Biochemist: This site on a DsrE family protein mixes acidic side chains with small hydrophobic patches across helices, strands and loops. How does a nanobody grip it without burying unpaired charges?

The target sequence is MSGTADSDVDSLGIVLETADPERAWNAFRLGITALEDGKDVSVFLLGEGVEAEEITDHDEFDVRARMEAFDEAGGQLLACGTCLEIRNSEGSDVCPVSTMSDLLDVVTTSDRVLTIG

The starting nanobody is QVQLVESGGGLVQAGGSLRLSCAASERKANFQLMGWFRQAPGKEREFVAAIARRDGSTDYADSVKGRFTISRDNNKNTISLQMNSLKPEDTAVYYCAATRLIIRGLTEKRARHWGQGTQVTVSS

Structural biologist: It starts mostly with CDR3, which sets basic residues against target D10, D40 and D71 and aliphatic ones near Q76 and V106. All structures and outcomes here come from prediction, and real binding may differ. Numbering is sequential along each chain; mutations are always in the nanobody.

Biochemist: What about R104→G in CDR3, where the arginine has no steady target contact?

Structural biologist: It is expected to hurt. No reliable pose emerges, and contacts don't explain why; glycine may loosen the loop.

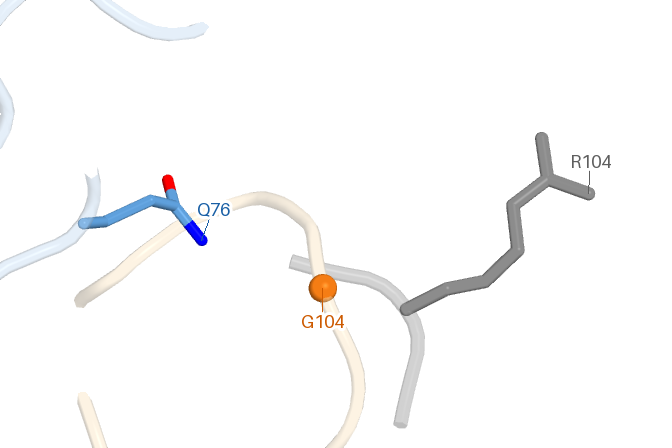
R104→G near target Q76, with the old side chain in gray, the new in orange and target residues in blue. The close-ups each come from a single predicted structure, whose polar contacts are dashed; the text goes by what most predictions agree on, which may be fewer bonds.

Biochemist: And R100→N? This CDR3 arginine packs against and salt-bridges target D10 and D40, and its backbone hydrogen-bonds to D40.

Structural biologist: The prediction is about level, so the start remains the running best. Asparagine keeps the backbone bond and adds another to D40. Nanobody H113 loses its D40 bond, while I103 gains packing on target L78 and D102. These gains may offset the lost salt bridges.

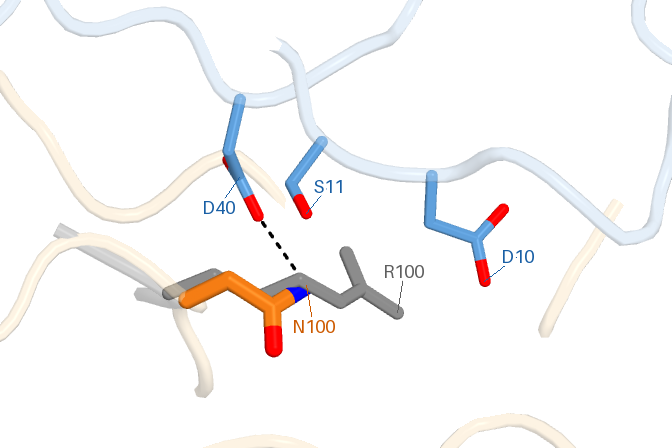
R100→N beside target D10, S11 and D40.

Biochemist: Take T99→L + I103→D + R112→K, all in CDR3. T99 grazes target D40 and I103 rests on Q76. R112 packs on L35, salt-bridges D40 and hydrogen-bonds to the backbones of L35, K39 and A73.

Structural biologist: This candidate is expected to be a much weaker binder, with no dependable pose. Aspartate may clash with the acidic surface, and lysine offers fewer hydrogen bonds, but the mutations can't be separated.

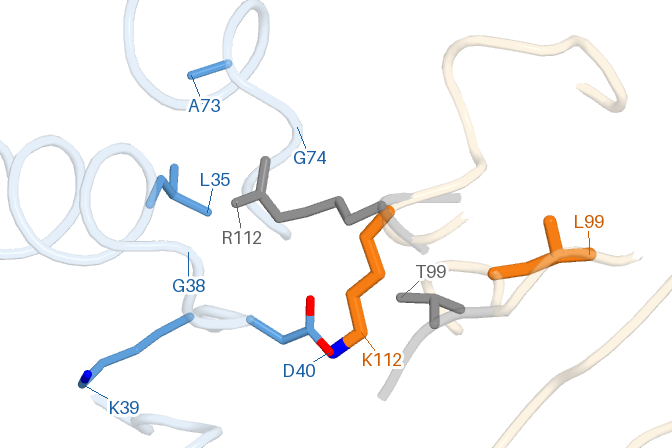
R112→K + T99→L, overlaid on the earlier pose, near target L35, K39, D40 and A73.

Biochemist: What if R112→Q alone alters that network?

Structural biologist: It comes out behind in the prediction, its placement uncertain. Glutamine probably lacks the reach and charge to link D40 with several backbone carbonyls.

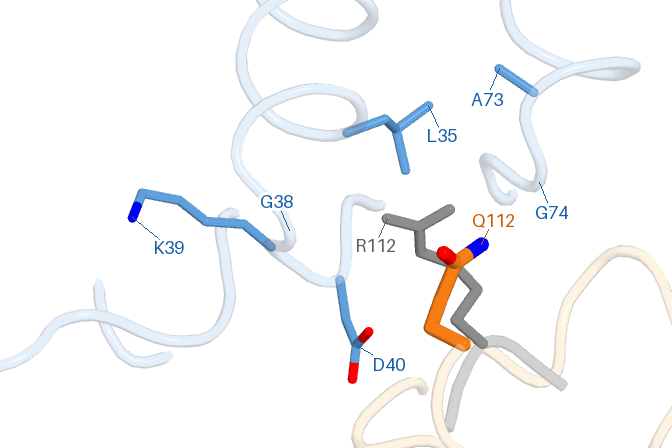
R112→Q near target L35, K39, D40 and A73.

Biochemist: How does R100→Y fare, replacing the salt bridges to target D10 and D40?

Structural biologist: A weaker binder is expected, and the pose is unresolved. Since neutral asparagine is tolerated, the bulky ring seems a likelier problem than lost charge.

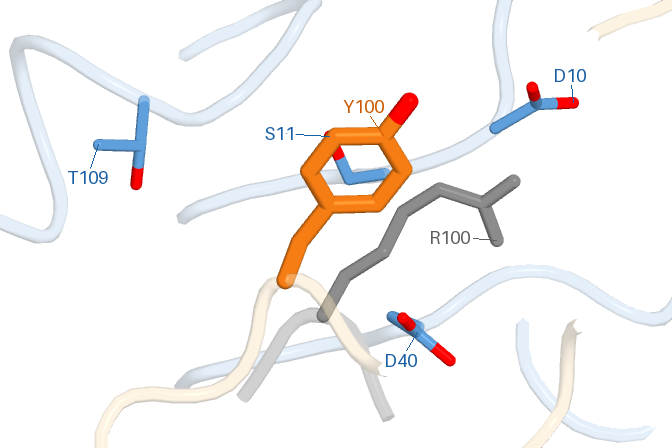
R100→Y near target D10, S11 and D40.

Biochemist: In CDR2, R54 salt-bridges target D105. What does R54→Y do?

Structural biologist: Predicted binding hardly moves. Tyrosine finds no steady partner, but nanobody K28 gains a salt bridge to target D8, perhaps compensating. The running best stays.

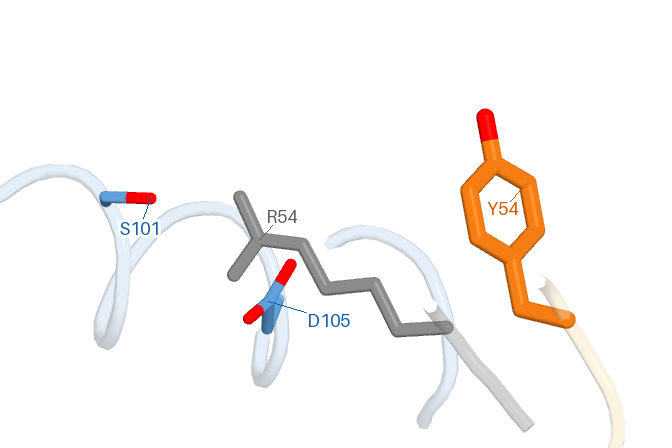
R54→Y near target S101 and D105.

Biochemist: And K28→I in CDR1, where lysine hydrogen-bonds to the backbone of target S7?

Structural biologist: That is expected to hurt, leaving no trustworthy pose. Isoleucine's side chain cannot hydrogen-bond and may suit this polar, acidic loop poorly.

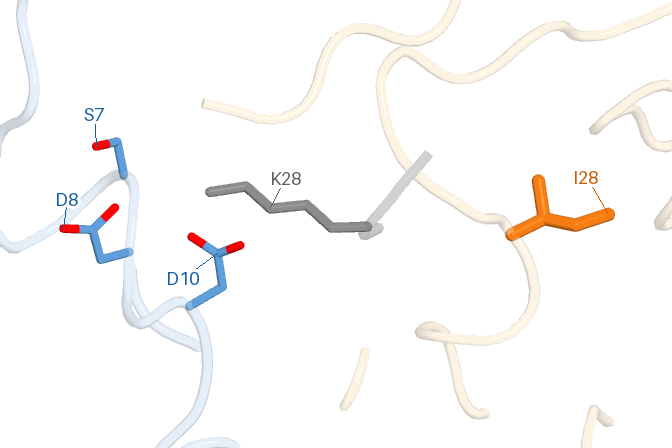
K28→I, overlaid on the earlier pose, near target S7, D8 and D10.

Biochemist: Consider R100→K + I103→L + R112→F, changing both arginines at target D40 and the isoleucine on Q76.

Structural biologist: The candidate comes out behind in the prediction, with no clear docking position. Phenylalanine cannot reproduce R112's polar bonds, a plausible cause, though no mutation is isolated.

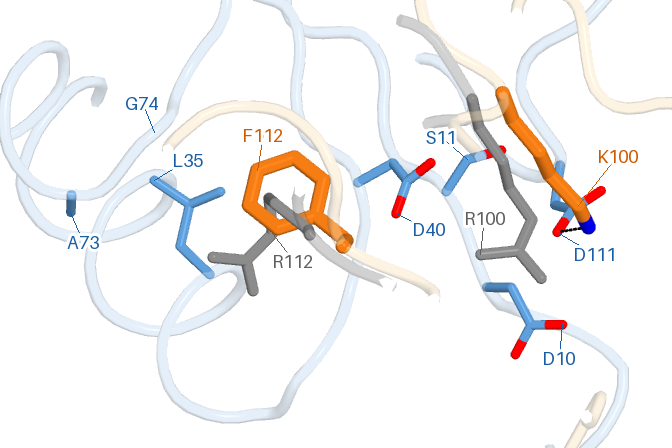
R100→K + R112→F near target D10, L35, D40 and A73.

Biochemist: What about I102→P in CDR3? Its backbone hydrogen-bonds to target Q76, and it packs on the helix bearing D102, D105 and V106.

Structural biologist: This is expected to be a stronger binder and becomes the running best. Proline keeps only the packing on target D105 and V106. Its ring may hold the loop in a binding shape, outweighing the lost contacts.

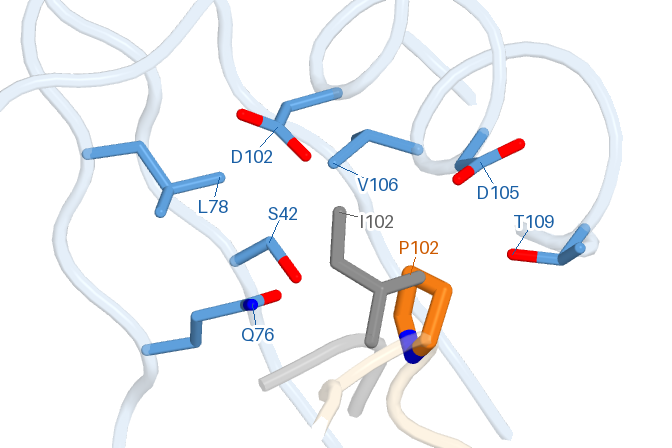
I102→P near target Q76, D102, D105 and V106.

Biochemist: On that background, what does R54→K do at the salt bridge to target D105?

Structural biologist: It makes no appreciable predicted difference and isn't kept. Lysine preserves the bridge, so either cation seems to serve.

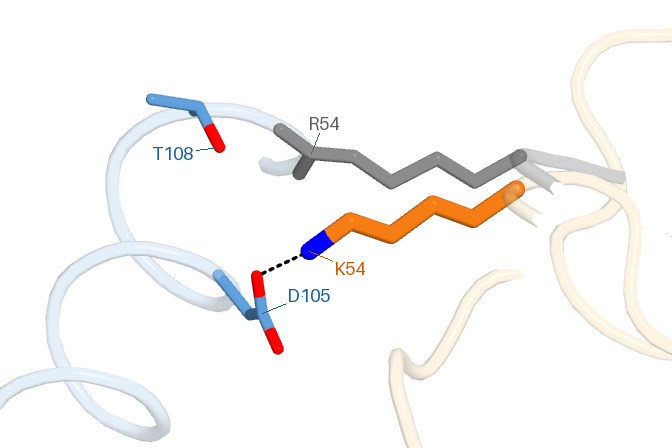
R54→K beside target D105 and T108.

Biochemist: And Q32→S in CDR1, where glutamine packs on target T109?

Structural biologist: It is expected to hurt badly, and no firm pose remains. Serine may be too short to reach, although one contact hardly explains so large an effect.

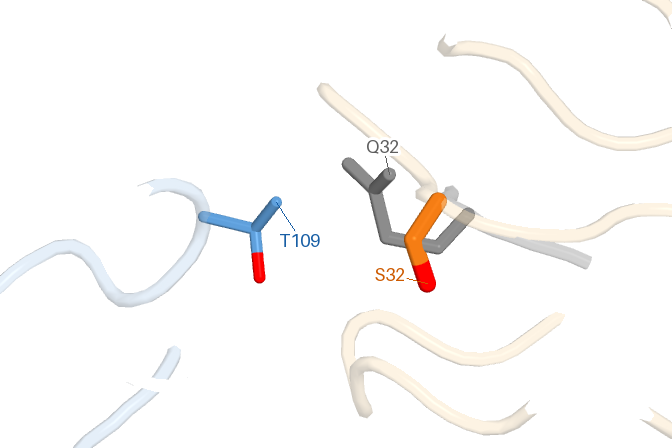
Q32→S near target T109.

Biochemist: Take R100→P + R110→W + R112→I. R100 and R112 pair with target D40, while R110, also in CDR3, salt-bridges D71 and contacts G75.

Structural biologist: That lands far behind in the prediction, without a credible pose. Removing three cations facing an acidic surface is probably costly, and proline may also distort the backbone.

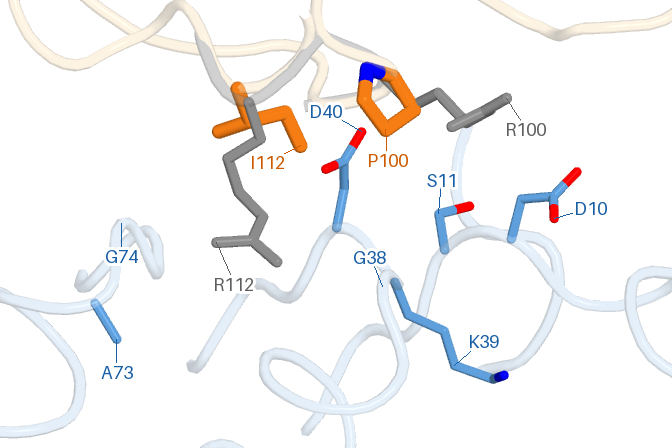
R112→I + R100→P, overlaid on the earlier pose, near target D10, K39, D40 and A73.

Biochemist: How about R54→K + L101→T + K109→R? R54 pairs with target D105. In CDR3, L101 packs on D40, V41 and Q76, and K109 salt-bridges D71 and touches G74.

Structural biologist: Together they are expected to help, and all three join the running best. K54 keeps its bridge, and T101 packs on D40 and Q76. R109 bridges D71, hydrogen-bonds to its backbone and packs on E72. Nanobody I103 gains a backbone bond to Q76 and packing on target L78 and D102. R54→K alone is neutral, so the other two may matter more, but neither is isolated.

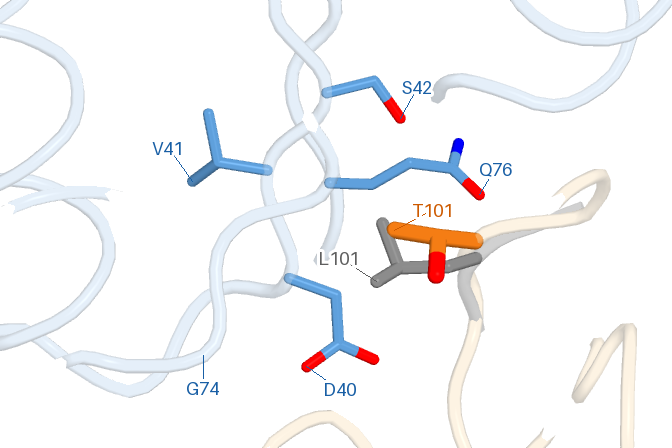
L101→T near target D40, V41 and Q76.

Biochemist: Nanobody R104 now salt-bridges target D71, hydrogen-bonds with Q76 and the L77 backbone, and packs on Q76, L78 and P96. What of R104→K?

Structural biologist: It is expected to be a weaker binder. Lysine trades those contacts for a salt bridge to target D102, and nanobody I103 loses packing on target D102 and D105. Charge alone apparently cannot replace arginine here.

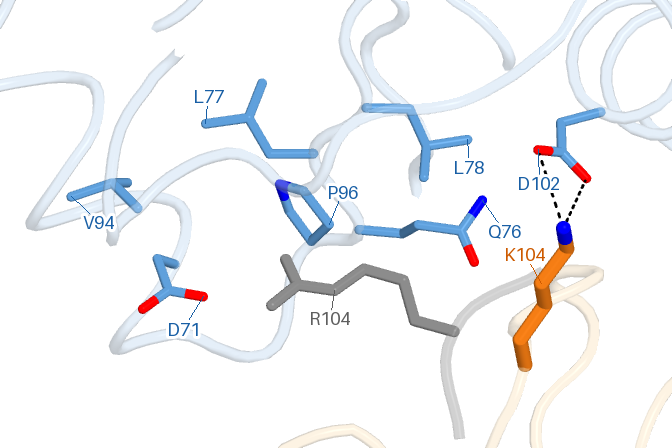
R104→K near target D71, Q76, L78 and D102.

Biochemist: And I103→F + R104→H + R109→G? I103 lies against target Q76, L78, D102 and D105, R104 has that broad network, and R109 holds D71 and E72.

Structural biologist: A far weaker binder is expected, with no settled pose. Phenylalanine may crowd its site while both salt bridges to D71 go, but the individual costs are unknown.

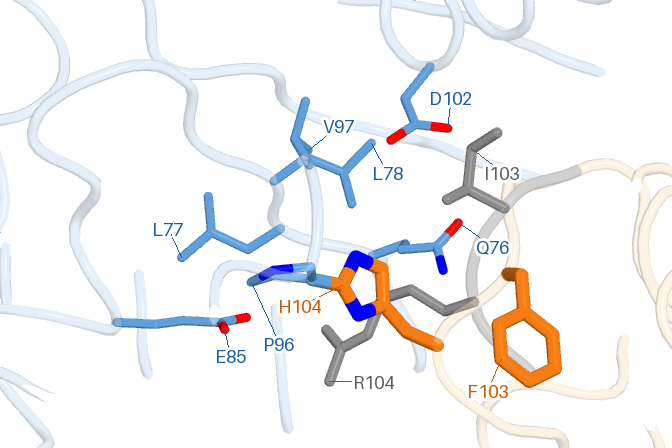
R104→H + I103→F near target Q76, L78, P96 and D102.

Biochemist: What about G105→P, at a CDR3 glycine with no steady target contact?

Structural biologist: It comes out ahead in the prediction and joins the running best. Proline has no steady contact either. Nanobody R110 gains packing on target G75, while R104 loses its contacts with Q76 and L77, so those seem dispensable. Contacts don't explain the gain; a stiffer loop might.

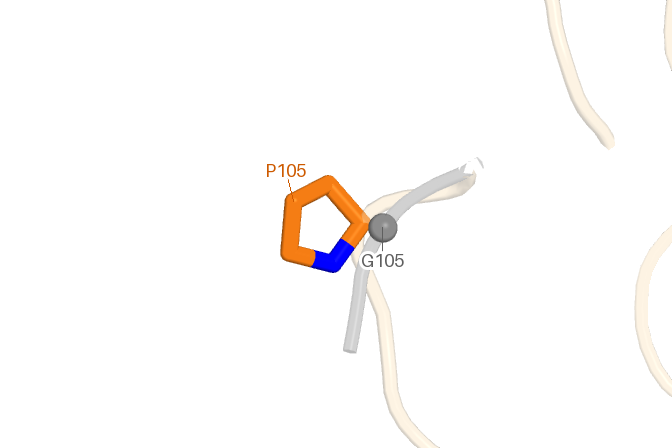
G105→P, with no target residue close enough to be drawn.

Biochemist: And I103→N? The isoleucine packs on target Q76, L78, D102 and D105, with a backbone hydrogen bond to Q76.

Structural biologist: The prediction puts it far behind. Asparagine hydrogen-bonds to Q76 and the backbone of target D102 but no longer packs on D105, and nanobody R110 leaves G74 and G75. The new bonds probably cannot repay burying a polar amide beside L78.

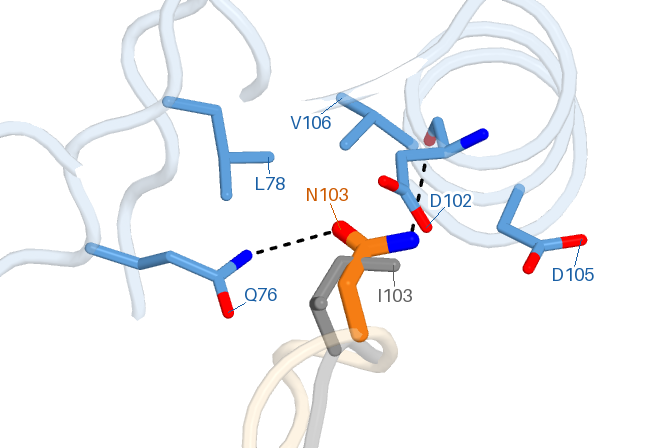
I103→N near target Q76, L78, D102 and D105.

Biochemist: Which design is best overall?

Structural biologist: The one carrying R54→K + L101→T + I102→P + G105→P + K109→R. It has a confidently modelled interface and is expected to be a much stronger binder than the start.

Its sequence is QVQLVESGGGLVQAGGSLRLSCAASERKANFQLMGWFRQAPGKEREFVAAIARKDGSTDYADSVKGRFTISRDNNKNTISLQMNSLKPEDTAVYYCAATRTPIRPLTERRARHWGQGTQVTVSS

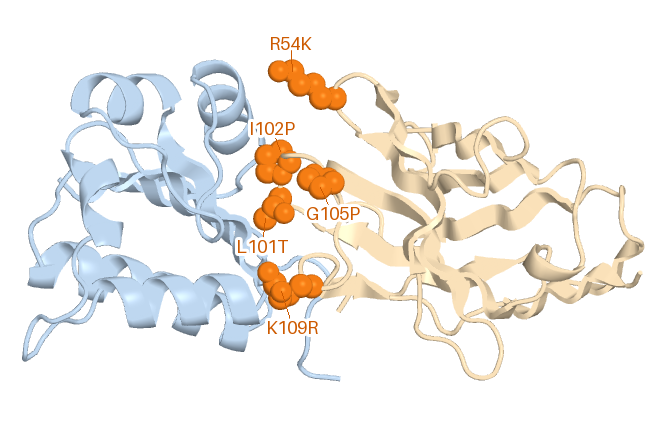
The final complex, with the target in pale blue, the nanobody in pale orange and side chains that differ from the start as orange spheres.

Biochemist: So what does this target want?

Structural biologist: The predictions favor cations facing the acids and compact packing between them. Nanobody R112 links target D40 to nearby backbone, and R109 pairs with D71. Position 100 accepts arginine or asparagine at D40, while position 54 is permissive. Hydrophobic I103 suits target L78, with T101 on V41 and Q32 on T109. Prolines at nanobody 102 and 105 are favored, probably for loop shape. The predictions argue against a polar residue at 103, tyrosine at 100, shortening Q32, a hydrophobe at 28, and replacing R112 or R104, even though R104 ends up with no steady contact.